The binder covers a patch of acylphosphatase from Calditrichota where a helix lies beside the edge of a β-sheet, exposing hydrophobic side chains, acidic groups and stretches of backbone.

Target sequence: MKKTLKIIVKGRVQGVGYRWFARQAARELGLTGYVRNLPDGNVEVLAQGEEAVLNQFIQELNRGPGFAYVVDMDIEELDIPSDKYRSFEIAF

The starting binder is a nanobody: EVQLVESGGGLVQAGESLRLSCAASGSIAGAVMAGWYRQPPGKQREGVAAIFSDGITLYAESVKGRFAISKANAKNTVYLQMNSLRPEDTAVYYCKVILRIYTYWGQGTQVTVSS

Here is the predicted structure of the unmutated complex.
């Protein structure tokens, strides 16, 4: 069963290639949704997919690219249609 | 589903130690992270300590060298050892665990440090 998650990634996560990293990881895993920078310096990720695949993605987001530094993460399940997004893109 | 229950809080004198425990109702061996947060009276909740799946630990600057986080997977428990307590450490302390795709929070335990 597909789920939709909103994930807020906190730390040194802007200006370090994090959004490209997240997009690539999501596409490799077959997930849909988006990633975008937030005004507070955090990154917002919305991801749709199967629970086991979303779990793998969360582990990748926690690792991040080499110069990123994740200090915290918040995850919320959203009740929106699982087919709302057809791809995974960087959003603005 | 996992429930988190904090314990070990209480009233102590400045300079004393406490150990907080966060007991999980199920396995936390696969947790992406576990952490302790606190909400001082009249203030926003703030991060205190975190431990990640790779074993890296992080601490707020105000508690470095005094507090130590650990995770005992065999006991499904996250600990916060708090040494050299100060009145400014007075807060409700909350446990948080990210496991699989979910964030879990405990209900909190009060720590009061009197001078």
């Amino acid at each position: 069963m597909k789920k939709t998650l909103k994930i807020i990634v906190k730390g040194r996560v802007q200006g370090v290639g994090y959004r490209w990293f997240a997009r690539q990881a999501a596409r490799e895993l077959g997930l849909t949704g988006y990633v975008r920078n937030l005004p507070d310096g955090n990154v917002e990720v919305l991801a749709q997919g199967e629970e086991a695949v979303l779990n793998q993605f969360i582990q990748e987001l926690n690792r991040g690219p080499g110069f990123a530094y994740v200090v915290d993460m918040d995850i919320e399940e959203l009740d929106i249609p699982s087919d709302k997004y057809r791809s995974f893109e960087i959003a603005f | 589903e996992v429930q988190l229950v904090e314990s070990g809080g209480g009233l102590v004198q400045a300079g004393e130690s406490l150990r907080l425990s966060c007991a999980a109702s199920g396995s936390i061996a696969g947790a992406v992270m576990a952490g302790w947060y606190r909400q001082p009276p009249g203030k926003q909740r703030e991060g205190v300590a975190a431990i990640f799946s790779d074993g890296i630990t992080l601490y707020a600057e105000s508690v470095k060298g005094r507090f130590a986080i650990s995770k005992a997977n065999a006991k499904n428990t996250v600990y916060l050892q708090m040494n050299s307590l100060r009145p400014e450490d007075t807060a409700v302390y909350y446990c948080k665990v990210i496991l699989r795709i979910y964030t879990y929070w405990g209900q909190g335990t009060q720590v009061t440090v009197s001078s």

Every structure and outcome here is a computed best guess, not a measurement. Residues are numbered sequentially along each chain, without an antibody numbering scheme, and all mutations are in the binder.

## Candidate 1: I101L

Ile101 in CDR3 nestles among the target's Lys3, Leu5, Glu51, Leu54, Asn55 and Ile58. Is the binder improved by I101L?

Prediction: It appears not; modelled binding worsens sharply, and the starting design stays. No reliable pose emerges. Leucine is equally large but branches farther from the backbone, so shape probably matters here.

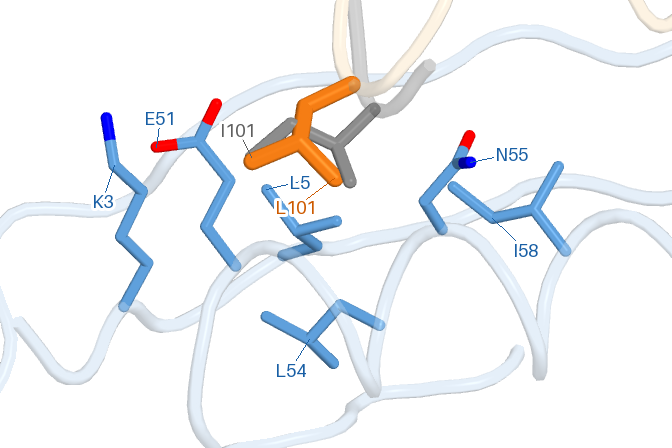
I101L, with the old side chain gray, the new one orange, and target residues including Leu5, Leu54 and Ile58 blue. In every panel, a dashed line is a polar contact in that particular model; the discussion ignores those that don't recur across predictions.

## Candidate 2: I98V and T103V

In CDR3, Ile98 rests on the target's Met73, and Thr103 hydrogen-bonds to the backbone of its Ile75. Do I98V and T103V make a weaker binder?

Prediction: Not weaker; it is computed to be stronger, and both mutations are kept. Val98 only grazes the target, Val103 lies against Ile75, and binder Tyr102 gains packing and a hydrogen bond with target Glu51. The loop may settle better, though neither mutation can be credited alone.

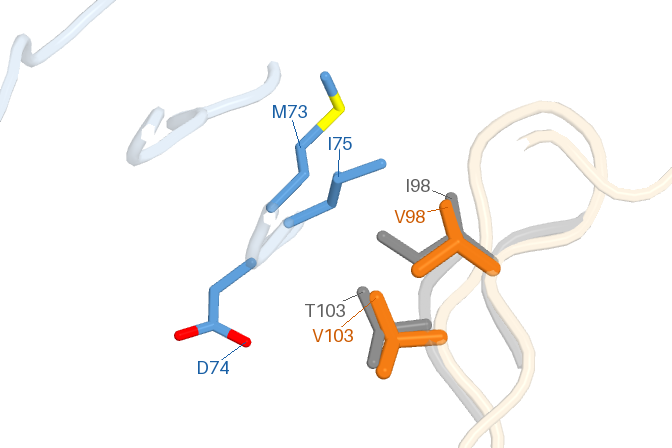
I98V and T103V beside target Met73, Asp74 and Ile75.

## Candidate 3: V32S

Val32 in CDR1 contacts Ile58 and Asn62 on the target helix. Would V32S strengthen the grip?

Prediction: No, the predicted grip weakens, so valine stays. Serine hydrogen-bonds to Asn62 but gives up the packing on Ile58, and the polar bond probably cannot repay that hydrophobic loss.

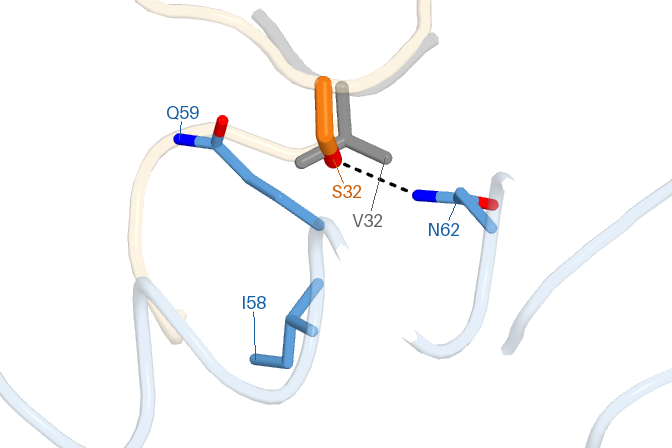
V32S beside target Ile58, Gln59 and Asn62.

## Candidate 4: V32Y and S53D

While Val32 leans on the helix, Ser53 in CDR2 just brushes the target's Gln59 and Asn62. Do V32Y and S53D sacrifice binding strength?

Prediction: Yes, much of the expected strength is lost, and both are dropped. The binder cannot be placed with confidence. Tyrosine may crowd the helix, or aspartate may bring an unwelcome charge; the two effects are not separated.

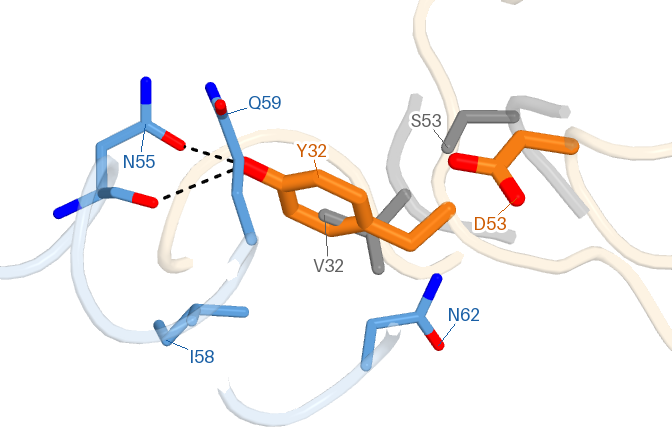
V32Y and S53D with target Asn55, Ile58, Gln59 and Asn62.

## Candidate 5: F52Q and I101V

Phe52 in CDR2 lies against the target's Asn62 and Val71, while binder Ile101 sits between helix and sheet. Is F52Q with I101V affinity-enhancing, affinity-reducing or affinity-neutral?

Prediction: Affinity-neutral as modelled, and neither is kept. Gln52 hydrogen-bonds to target Asn62 and the Val70 backbone. Val101 retains all of isoleucine's partners except target Lys3. Unlike leucine, valine shares isoleucine's β-branching, which may preserve the fit, although the two mutations could also offset each other.

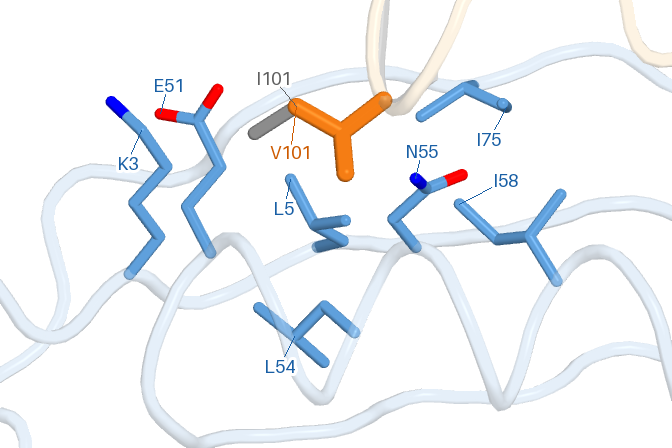
I101V among target residues including Lys3, Leu5, Leu54 and Ile58.

## Candidate 6: F52K

The best design so far still has Phe52 against target Asn62 and Val71. Is it improved by F52K?

Prediction: It appears so; computed binding improves, and Lys52 is carried forward. It hydrogen-bonds to the target backbone at Asn62 and Val70. Its long, flexible chain probably delivers an amine to carbonyl oxygens that a phenyl ring cannot satisfy.

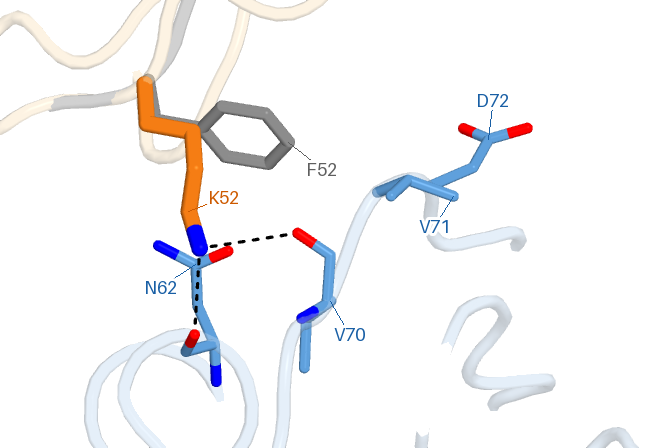
F52K with target Asn62, Val70, Val71 and Asp72.

## Candidate 7: L58D and Y102F

Leu58 in CDR2 covers the target's Tyr69 and Val71, and Tyr102 in CDR3 hydrogen-bonds to its Glu51. Do L58D and Y102F make the binder weaker?

Prediction: Yes, a weaker binder is predicted, and the pair is discarded. Asp58 keeps leucine's partners, while Phe102, lacking the hydroxyl, scarcely reaches Glu51. New contacts from binder Met33 and Thr57 to target Val71 and Tyr69, respectively, do not compensate. Charge on a hydrophobic patch is a plausible cost, but neither mutation is isolated.

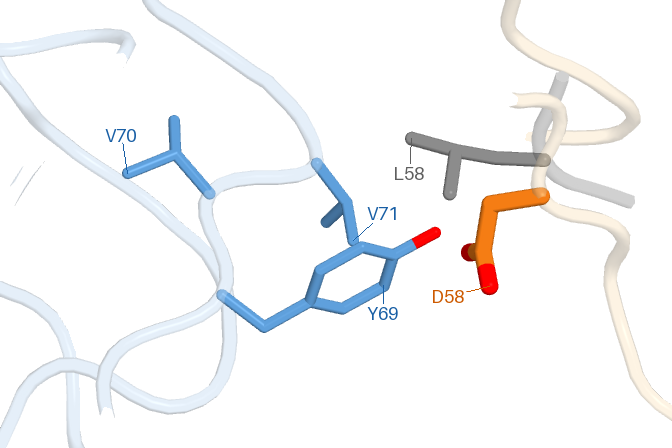
L58D beside target Tyr69, Val70 and Val71.

## Candidate 8: K96S

Lys96 in CDR3 forms salt bridges with the target's Asp72 and Asp74 and a hydrogen bond to its Met73 backbone. Would K96S tighten the hold?

Prediction: No, the modelled hold is far weaker, so lysine stays. No dependable pose results. Short, neutral serine presumably can neither reach this acidic strand nor balance its charge.

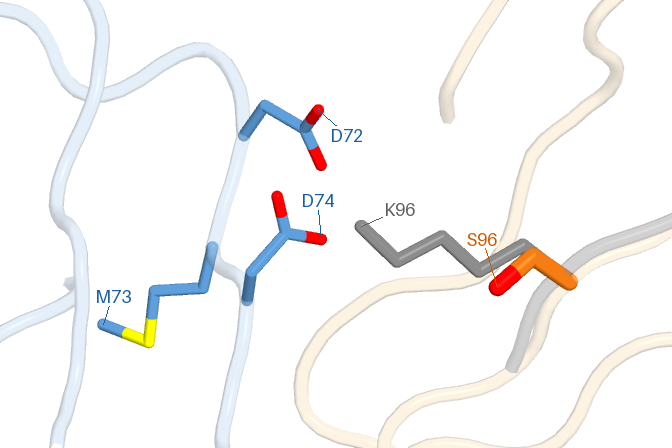
K96S laid onto the earlier design's pose, with target Asp72, Met73 and Asp74.

## Candidate 9: R100K

Arg100 in CDR3 pairs with target Glu51 in the starting design but rests on target Asn55 in the best design so far. Does R100K cost binding strength?

Prediction: No, predicted strength is preserved, though without a gain arginine stays. Lysine also rests on Asn55, as might be expected of another long, positive side chain.

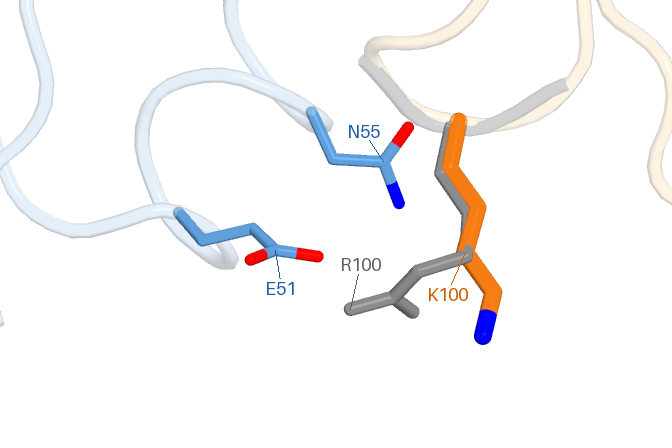
R100K near target Glu51 and Asn55.

## Candidate 10: L58N

Binder Leu58 still touches target Tyr69 and Val71. Does L58N enhance affinity, reduce it or leave it alone?

Prediction: Computed affinity is about the same, and leucine remains. Asparagine touches the same pair, suggesting that the site tolerates an uncharged polar group.

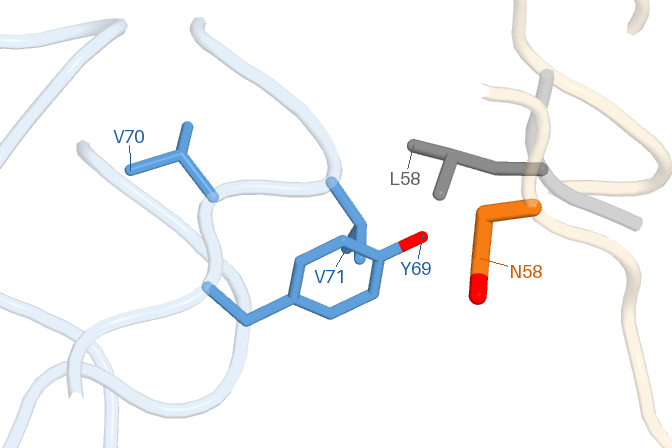
L58N beside target Tyr69, Val70 and Val71.

## Candidate 11: M33I

Met33 in CDR1 lies against the target's Asp72. Is the binder improved by M33I?

Prediction: It appears not; modelled binding hardly changes, and methionine stays. Isoleucine meets Asp72 too, so this contact seems undemanding about shape.

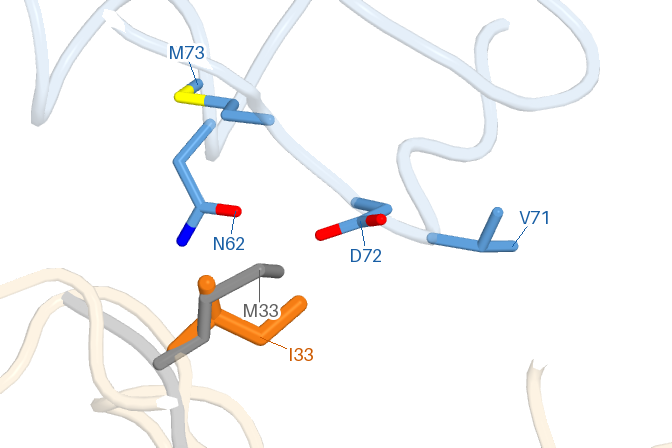
M33I with target Asn62, Val71, Asp72 and Met73.

## Candidate 12: R100L

Binder Arg100 contacts Asn55 on the target helix. Does removing its charge through R100L make a weaker binder?

Prediction: Not weaker, just equivalent as computed, and it is not adopted. Leucine touches target Asn55 and Gln59. The binder's Ile101 backbone gains a hydrogen bond to Asn55 and its Met33 reaches target Val71, but its Val103 loses contact with target Asp74. These shifts may cancel, and the charge seems dispensable.

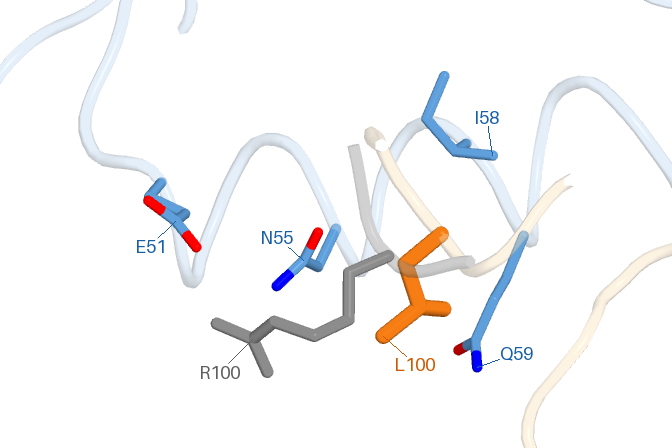
R100L with target Glu51, Asn55, Ile58 and Gln59.

## Candidate 13: Y102K

Binder Tyr102 both leans on and hydrogen-bonds to target Glu51. Would Y102K strengthen the grip?

Prediction: No, expected binding stays roughly where it was, and tyrosine is retained. Lysine forms no salt bridge with Glu51 and merely skims target Ile75, while binder Met33 picks up target Val71. The tyrosine's hydrogen bond therefore seems inessential.

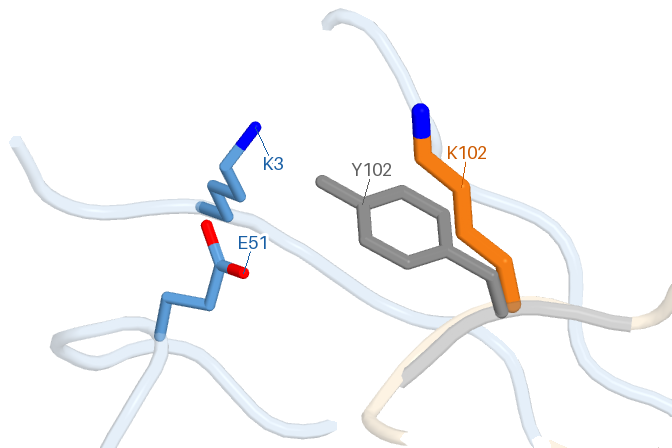
Y102K with target Lys3 and Glu51.

## Candidate 14: S53T

Ser53 in CDR2 makes only glancing contact with target Asn62. Does S53T sacrifice binding strength?

Prediction: No, modelled strength holds level, and serine stays. Threonine has no persistent contact with the target, but there is probably little to lose in this pose.

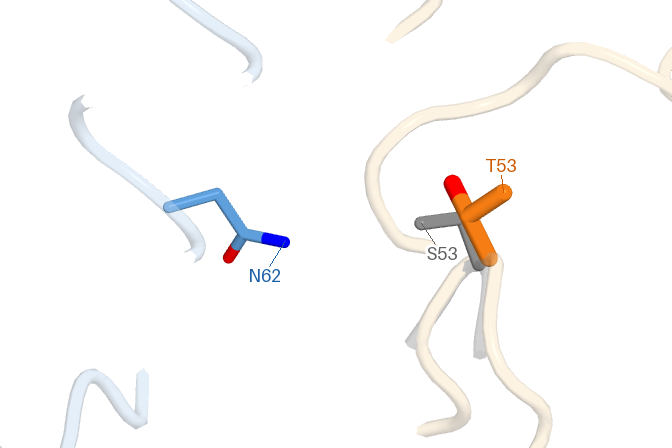
S53T near target Asn62.

## Candidate 15: L58P

Leu58 in CDR2 sits over target Tyr69 and Val71. Is L58P affinity-enhancing, affinity-reducing or affinity-neutral?

Prediction: Affinity-enhancing as modelled, and proline is kept. It touches the same pair, while binder Lys52 now presses against target Asn62 and binder Ser53 hydrogen-bonds to target Gln59 and Asn62. Proline restricts the backbone and may hold CDR2 in a shape that meets the helix better.

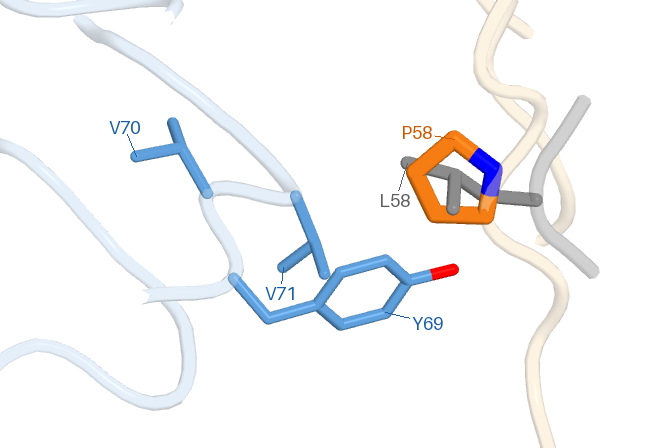
L58P beside target Tyr69, Val70 and Val71.

## Candidate 16: R100S

In the best design so far, Arg100 still rests on target Asn55. Is the binder improved by R100S?

Prediction: It appears not; predicted binding is much the same, and arginine stays. Serine only brushes target Glu51, Asn55 and Ile58, again suggesting that this side chain contributes little.

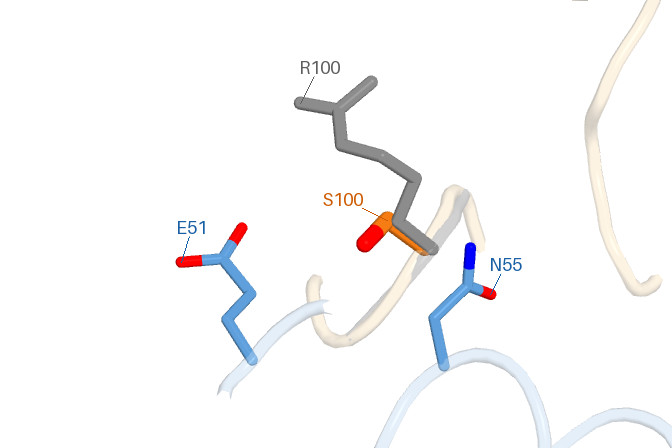
R100S near target Glu51 and Asn55.

## What the predictions favor

The best design overall is candidate 15, which carries F52K, L58P, I98V and T103V. It is predicted to bind far better than the starting nanobody, with a confidently modelled interface.

Final sequence: EVQLVESGGGLVQAGESLRLSCAASGSIAGAVMAGWYRQPPGKQREGVAAIKSDGITPYAESVKGRFAISKANAKNTVYLQMNSLRPEDTAVYYCKVVLRIYVYWGQGTQVTVSS

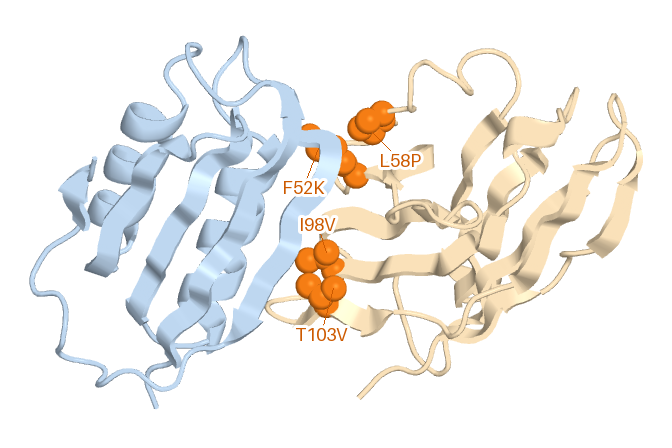
The final complex, with the target pale blue, the binder pale orange and the side chains that differ from the start as orange spheres.

The predictions favor a β-branched hydrophobic residue at binder position 101, between the target's helix and sheet, and lysine at 96, facing the target's Asp72 and Asp74. They also favor a compact nonpolar side chain at binder position 32, against the helix. In CDR2, they prefer lysine at 52 to reach the target backbone and proline at 58, alongside which Ser53 bonds to the helix. Valines at binder positions 98 and 103 are supported as a pair, while 33, 100 and 102 tolerate the single mutations tried.

The changes to avoid in the binder are leucine at 101 and serine at 96 or 32, along with the combinations V32Y with S53D and L58D with Y102F.